The target is thiol reductase thioredoxin from Methanofollis aquaemaris.

Target sequence: MARLVLIDFYSEWCGPCREQTAAVDEVTGRLGDRVEVQKVDVAERRDLVSAYRLTTVPTIVIEMDGKVVKRLERPVDAETLESLLNSLADDHET

Starting nanobody, numbered sequentially along the chain: QVQLVESGGGLVQAGGSLRLSCAASGSNFSSLDIGWYRQAPGKQRELVAAIYSDGSTRYADSVKGRFTLSRDNAKNTVYLQMNSLKPEDTAVYYCNVIRRAFYWGQGTQVTVSS

Predicted starting complex, target first:
Amino acid sequence: MARLVLIDFYSEWCGPCREQTAAVDEVTGRLGDRVEVQKVDVAERRDLVSAYRLTTVPTIVIEMDGKVVKRLERPVDAETLESLLNSLADDHET
Amino acid sequence: QVQLVESGGGLVQAGGSLRLSCAASGSNFSSLDIGWYRQAPGKQRELVAAIYSDGSTRYADSVKGRFTLSRDNAKNTVYLQMNSLKPEDTAVYYCNVIRRAFYWGQGTQVTVSS
């Protein structure tokens, strides 16, 4: 029953953000309904910047049942991200 | 941690020119991607020009051909040359690190009178 949510925080005209989002799209295409993806433009959502205490983009926050379980403040490739998401999903299966 | 300070704003007639400066302190400036943003009263802040660490630039369509970015890494400064200014360019102008554009300085006011 654990709900896995990936939040992809990005900014306009940020090259590393574009690369990170591409990796997110690749992985979530393979994982399907196992992960919900939210893409957040930090210029439009200052409330979320403050709530998550963001210091840089790209930042990925992974939540399970509404609680942060992982924060990635450096870009990761698709392979690394998929391994992480699979591990989190497997650890919380009932 | 880097601090950026904007300067060079002022009052100018339409068709005029201004050069804005974005001075950085406290960081390795040459590795930063710097953006210039503007915010007119009652409007959202918009990104209008960017200069990347590799030296490449990008401009919003509304300013392309009129605004030119340059950087002087020895002085830790980015310059925004604004030519052929229009009343629509009136705004507070801010610079920021694109990857960390969350907190803003006071900006510099540019006012273009018709």
């Amino acid at each position: 029953m654990a709900r896995l949510v990936l939040i992809d925080f990005y900014s306009e005209w940020c090259g590393p953000c574009r690369e990170q989002t591409a990796a997110v799209d690749e992985v979530t295409g393979r994982l399907g309904d196992r992960v919900e993806v939210q893409k957040v433009d930090v210029a439009e959502r200052r409330d979320l910047v403050s709530a998550y205490r963001l210091t840089t983009v790209p930042t990925i926050v992974i939540e399970m049942d509404g609680k942060v379980v992982k924060r990635l403040e450096r870009p990761v490739d698709a392979e690394t991200l998929e391994s992480l998401l699979n591990s989190l999903a497997d650890d919380h299966e009932t | 941690q880097v601090q950026l300070v904007e300067s060079g704003g002022g009052l100018v007639q339409a068709g005029g020119s201004l050069r804005l400066s974005c001075a950085a302190s406290g960081s390795n400036f040459s590795s930063l991607d710097i953006g210039w943003y503007r915010q007119a009263p009652g409007k959202q802040r918009e990104l209008v020009a960017a200069i990347y660490s590799d030296g490449s630039t990008r401009y919003a369509d509304s300013v392309k051909g009129r605004f030119t970015l340059s950087r002087d890494n020895a002085k830790n400064t980015v310059y925004l040359q604004m030519n052929s200014l229009k009343p629509e360019d009136t705004a507070v102008y801010y610079c920021n690190v694109i990857r960390r554009a969350f907190y803003w300085g006071q900006g510099t006011q540019v006012t273009v009178s018709s």

All structures and binding outcomes described here come from computation, and none is measured.

The Y52S variant is predicted to bind far worse than the starting design, which serves as the current lead. Binder Tyr52, in CDR2, forms a hydrogen bond with the backbone of target Trp13, a loop residue. Serine also carries a hydroxyl, but on a much shorter side chain that probably cannot span the same distance. The variant has no reliably modelled binding mode.

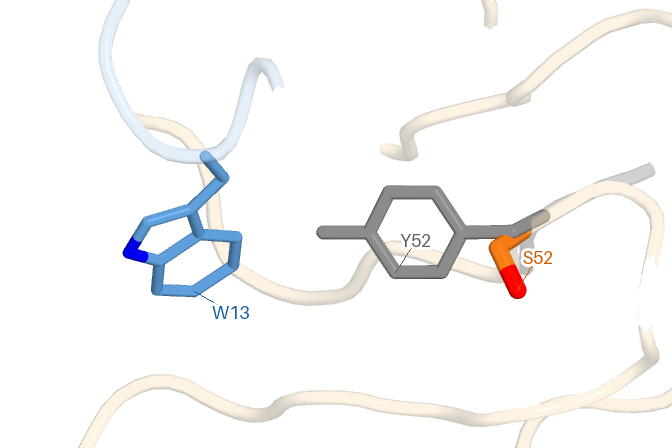
Y52S beside target Trp13, with the old side chain in gray, the new one in orange and target residues in blue. Each close-up shows one of several predicted models, with close polar atoms joined by dashes; only those that persist from model to model count as bonds in the text.

R99K, in CDR3, is also predicted to bind far worse than the current lead. Binder Arg99 pairs its backbone with that of target Val57, makes a further hydrogen bond to that backbone and rests against the residue. Lysine preserves the positive charge, so charge alone evidently does not sustain this arrangement. The complex is too uncertain to show what is lost.

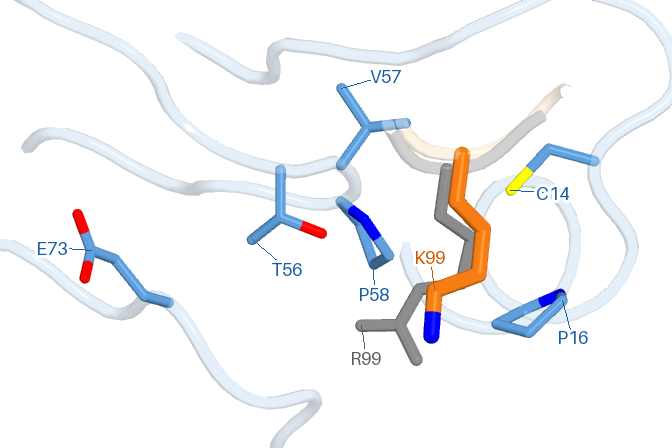
R99K with target Cys14, Pro16, Thr56, Val57, Pro58 and Glu73.

With I98W, predicted binding is much worse. Binder Ile98, in CDR3, lies against target Cys14, part of the Trp-Cys-Gly-Pro-Cys active-site motif typical of thioredoxins. The tryptophan variant cannot be placed with confidence. Its indole ring is plausibly too large for a space that suits a branched aliphatic side chain.

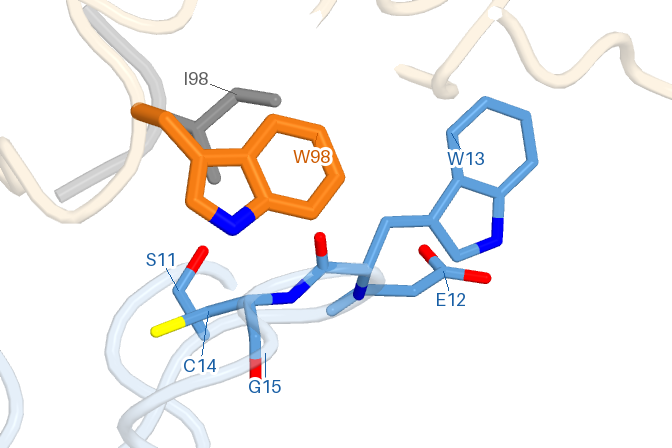
I98W laid onto the earlier design's pose, with target Ser11 through Gly15.

The double replacement R99N/R100S is predicted to bind worse. Binder Asn99 keeps the backbone pairing with target Val57 and still sits against it, but lacks the additional hydrogen bond made by arginine. Binder Arg100 leans on target Thr56, whereas Ser100 only grazes Thr55. Shorter side chains appear to leave this target loop less well covered, although the cost cannot be assigned to either replacement.

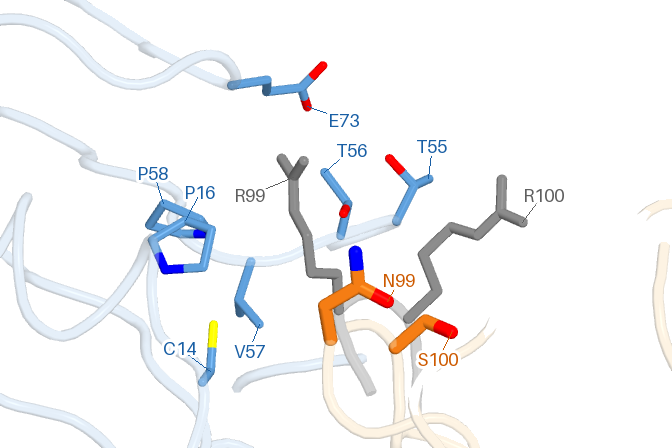
R99N/R100S near target Cys14, Pro16, Thr55 through Pro58, and Glu73.

Y52R is predicted to bind much worse than the current lead. Arginine has the length and the hydrogen-bond donors to reach the backbone of target Trp13, as binder Tyr52 does, yet no dependable complex emerges. Together with the serine result, this suggests that a rigid ring holding a polar group in place matters more than reach alone.

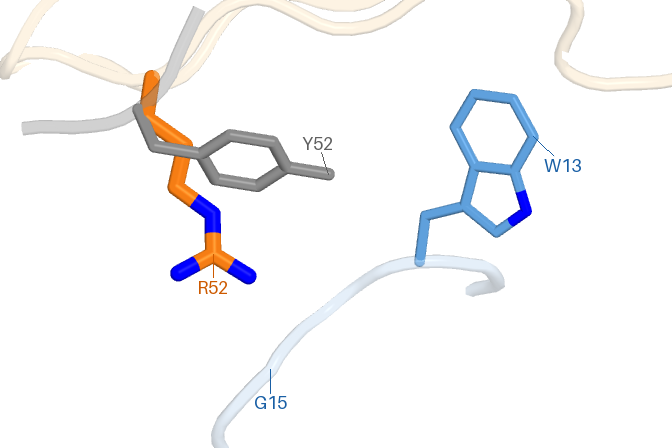
Y52R beside target Trp13 and Gly15.

For Y52L/R100Y, the prediction is worse binding. Leucine at binder position 52 has no side-chain group that could bond to the backbone of target Trp13, and tyrosine at position 100 puts a stiff ring where a flexible arginine meets target Thr56. The binding mode is unresolved, and either replacement could contribute.

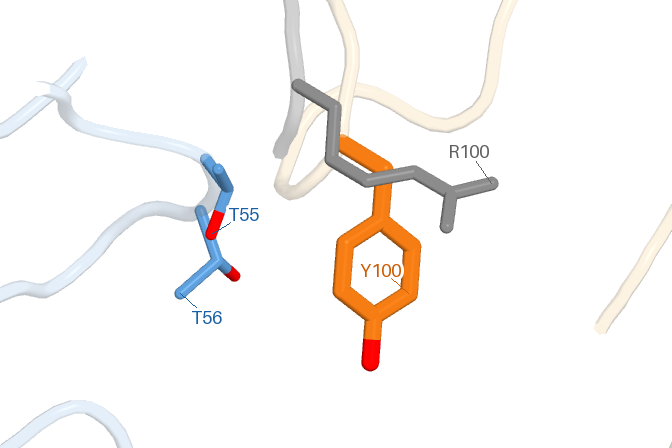
R100Y beside target Thr55 and Thr56.

The I98V variant is predicted to bind worse. Valine retains the branching and nonpolar character of binder Ile98 but is one carbon smaller, which may leave the contact with target Cys14 incomplete. This is an inference, since the variant has no well-defined position on the target. With tryptophan also disfavored, the site seems sensitive to size in both directions.

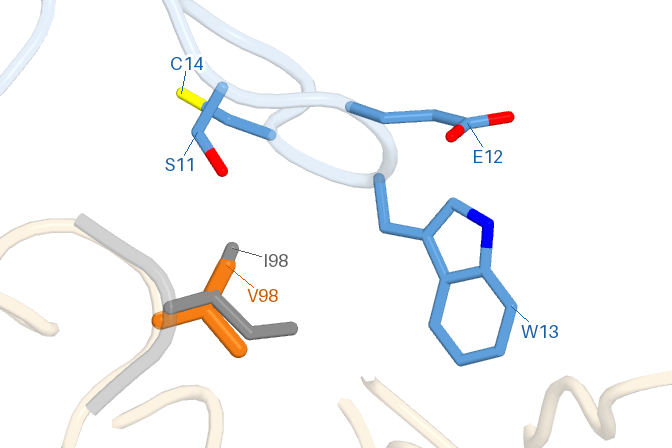
I98V with target Ser11, Glu12, Trp13 and Cys14.

A50M, in CDR2, leads to far worse predicted binding. Binder Ala50 contacts target Trp13, which also lies against binder Leu47, Arg58 and Ala60. The small methyl group probably leaves room for the indole among these neighbors, and methionine would intrude on that room. No trustworthy model of the bound variant is available to confirm a clash.

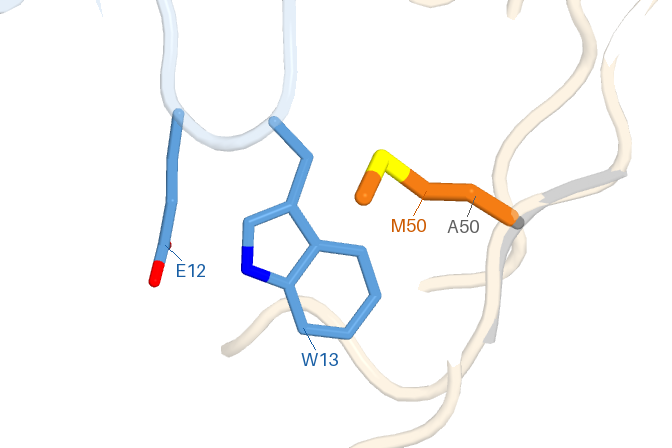
A50M laid onto the earlier design's pose, with target Glu12 and Trp13.

R99Q/F102H is predicted to bind better and becomes the current lead. Binder Gln99 retains only the backbone pairing with target Val57. Binder Phe102 covers a largely nonpolar target patch formed by Val42, Val49 and the loop from Leu54 to Val57, whereas the more polar His102 just brushes Val49, Leu54 and Thr55. In the new model, binder Ala101 lies over much of that patch and pairs its backbone with target Thr55.

The framework also gains contacts: binder Tyr37 meets target Ala43, binder Gln44 meets target Glu44, and binder Arg45 meets target Arg46. Because both replaced residues lose contacts, the benefit may come from a reseating of CDR3 and the framework. Neither replacement can be credited separately.

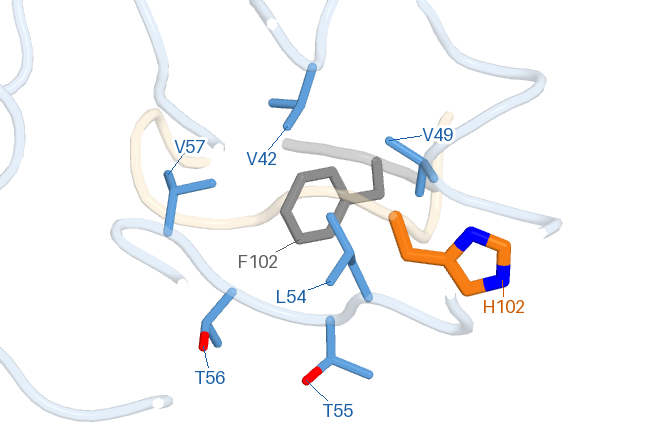
F102H with target Val42, Val49 and Leu54 through Val57.

R58Y/R100Q is predicted to bind far worse than this new lead. Binder Arg58, in CDR2, lies against target Trp13 and near the like charge of target Arg18, while binder Arg100 now only skims target Thr55 and Thr56. Removing the charge at position 58 might relieve repulsion, but any such benefit is apparently outweighed. The variant yields no credible complex, and the effects of the two replacements remain entangled.

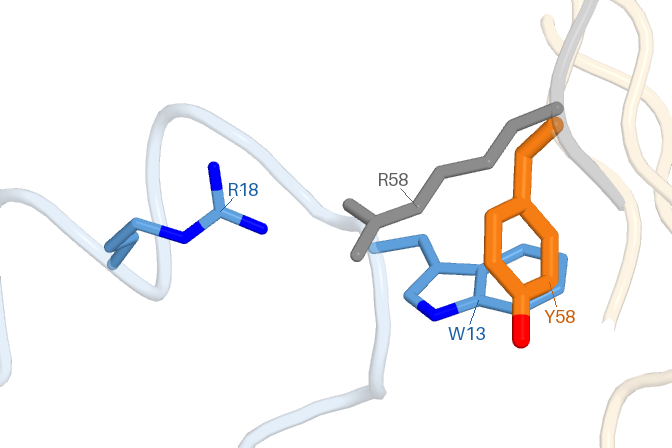
R58Y laid onto the earlier design's pose, with target Trp13 and Arg18.

Predicted binding is much worse for Y52L/R100I. Leucine again removes the hydroxyl with which binder Tyr52 can bond to the backbone of target Trp13. Isoleucine puts a branched, nonpolar group at binder position 100, where arginine has only slight contact with target Thr55 and Thr56. The placement of the variant is uncertain. Loss of tyrosine is a plausible cause, given the single replacements at position 52, but position 100 may contribute as well.

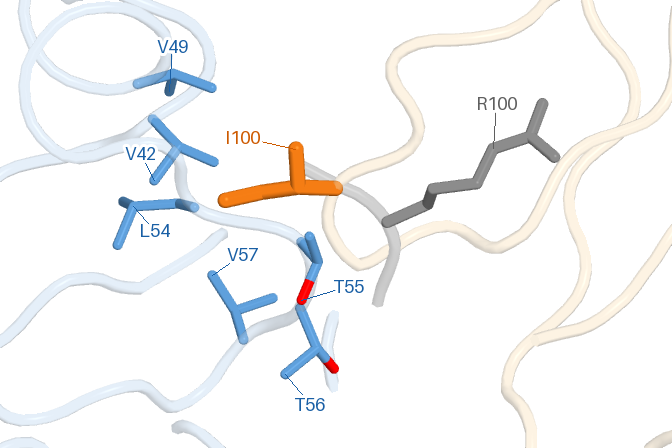
R100I with target Val42, Val49 and Leu54 through Val57.

A101Q, in CDR3, is predicted to bind about as well as the current lead and is not carried forward. Like Ala101, binder Gln101 pairs its backbone with target Thr55 and contacts Val42, Thr55 and Thr56. It reaches target Val57 but gives up Val49 and Leu54.

Elsewhere, binder Arg58 gains a salt bridge to target Glu12 and a hydrogen bond to its backbone. Binder Gln44 shifts from target Glu44 to Arg46, while binder Tyr37 and Arg45 lose their contacts. The gains and losses seem to balance. Position 101 evidently has room for a longer side chain, though a polar amide may gain little on this surface.

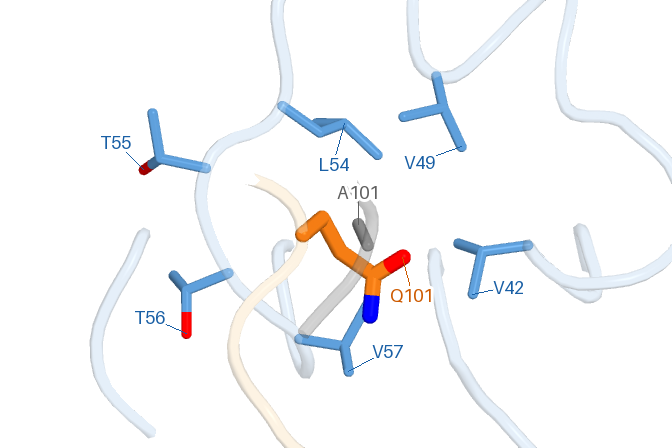
A101Q with target Val42, Val49 and Leu54 through Val57.

The Q99F variant is predicted to bind far worse. Binder Gln99 engages target Val57 through its backbone, a bond that phenylalanine could in principle also make. However, the variant has no convincing bound arrangement. A bulky ring may prevent the two backbones from approaching closely enough to pair.

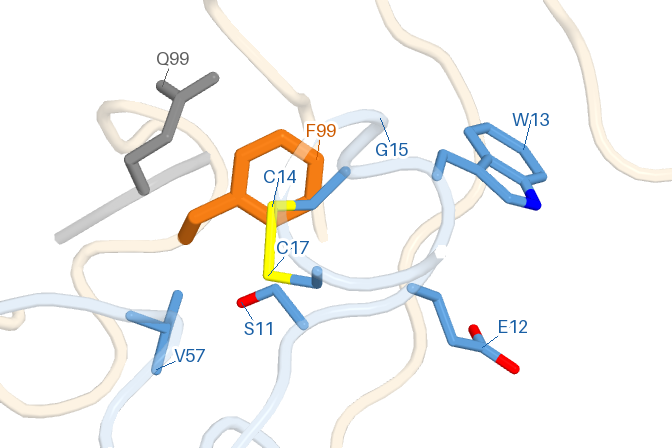
Q99F laid onto the earlier design's pose, with target Ser11 through Gly15, Cys17 and Val57.

With A50F, the nanobody is predicted to bind much worse. An aromatic ring at binder position 50 could conceivably stack on target Trp13, which Ala50 contacts, but the modelled complex is unreliable. The result matches that for methionine and supports the inference that the target's indole needs the space left by alanine.

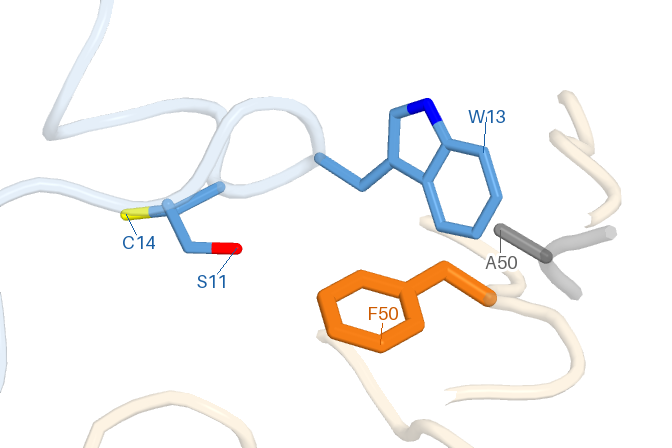
A50F with target Ser11, Trp13 and Cys14.

A101L is predicted to bind better, and it is carried forward as the current lead. Binder Leu101 preserves the backbone pairing with target Thr55 and the contacts with Val42, Leu54, Thr55 and Thr56, while exchanging Val49 for Val57. Binder Arg58 now lies against target Glu12 and forms a salt bridge with it. Binder Arg45 trades its packing on target Arg46 for a backbone hydrogen bond to that residue, and binder Tyr37 and Gln44 lose their contacts with target Ala43 and Glu44.

The glutamine variant also forms the salt bridge without improving, so the likelier source of the gain is leucine's nonpolar bulk, which suits the target's valines and leucine.

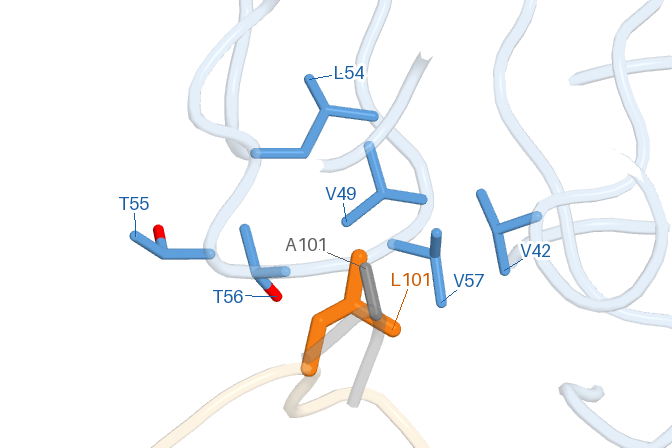
A101L with target Val42, Val49 and Leu54 through Val57.

I98L leaves predicted binding essentially unchanged, and isoleucine is kept. Binder Leu98 makes only glancing contact with target Trp13 and Val57, in place of the firmer contact of Ile98 with target Cys14. Leucine has the same size as isoleucine, unlike valine or tryptophan, which suggests that nonpolar volume matters more here than the exact contact.

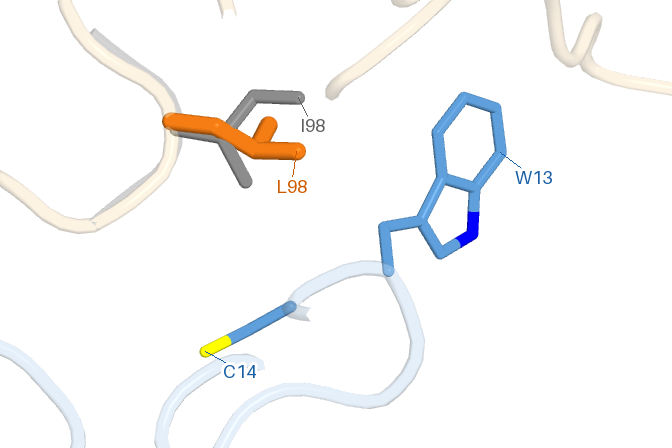
I98L beside target Trp13 and Cys14.

Y103R, at the end of CDR3, is predicted to bind better and becomes the current lead. Neither Tyr103 nor Arg103 of the binder makes a persistent contact with the target, and the only change noted elsewhere is that binder Leu101 no longer rests on target Val57. The contacts do not explain the improvement. An indirect effect on loop shape or overall charge is possible.

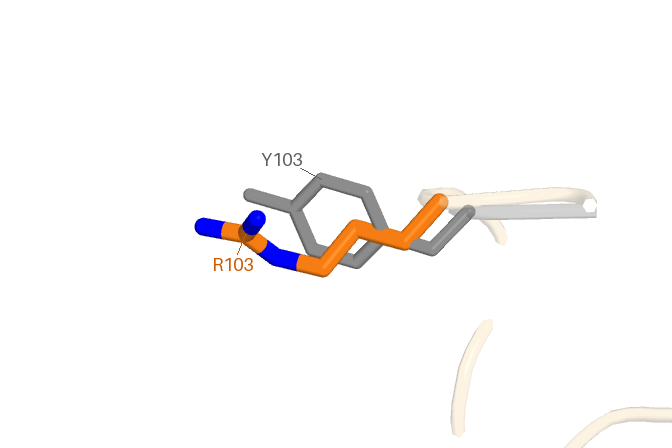
Y103R, with no target residue close enough to be drawn.

The best design overall carries R99Q/A101L/F102H/Y103R. It is predicted to bind far better than the starting nanobody, and its interface is modelled with confidence.

Final sequence: QVQLVESGGGLVQAGGSLRLSCAASGSNFSSLDIGWYRQAPGKQRELVAAIYSDGSTRYADSVKGRFTLSRDNAKNTVYLQMNSLKPEDTAVYYCNVIQRLHRWGQGTQVTVSS

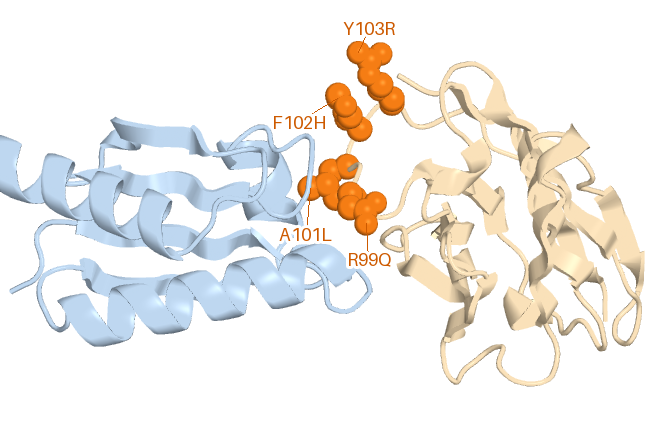
The whole final complex, with the target in pale blue, the binder in pale orange and side chains that differ from the start as orange spheres.

The predictions favor a binder that surrounds target Trp13 while leaving room for its ring. In the final design, binder Leu47, Ala50, Arg58, Ala60 and Ile98 enclose this residue, Tyr52 bonds to its backbone, and Arg58 bonds to the backbone of target Glu12. Position 50 appears to need a small side chain, position 52 a tyrosine, and position 98, beside target Cys14, an aliphatic residue the size of isoleucine or leucine.

Along the target loop from Leu54 to Val57, the models favor backbone pairing supported by nonpolar contact. Binder Gln99 pairs with target Val57, and binder Leu101 pairs with target Thr55 while covering Val42, Leu54 and Thr56. Binder His102 rests on target Thr55, although its benefit is seen only together with Gln99. Framework Gln44 and Arg45 add hydrogen bonds to Arg46 in a target helix, and arginine is favored at binder position 103 for reasons that remain unclear.

The predictions disfavor bulky residues at binder position 50, serine or arginine at 52, valine or tryptophan at 98, and lysine or phenylalanine at 99. Every variant lacking Arg58 or Arg100 is also predicted to bind worse, but each carries a second replacement, so the case for keeping those arginines is less certain.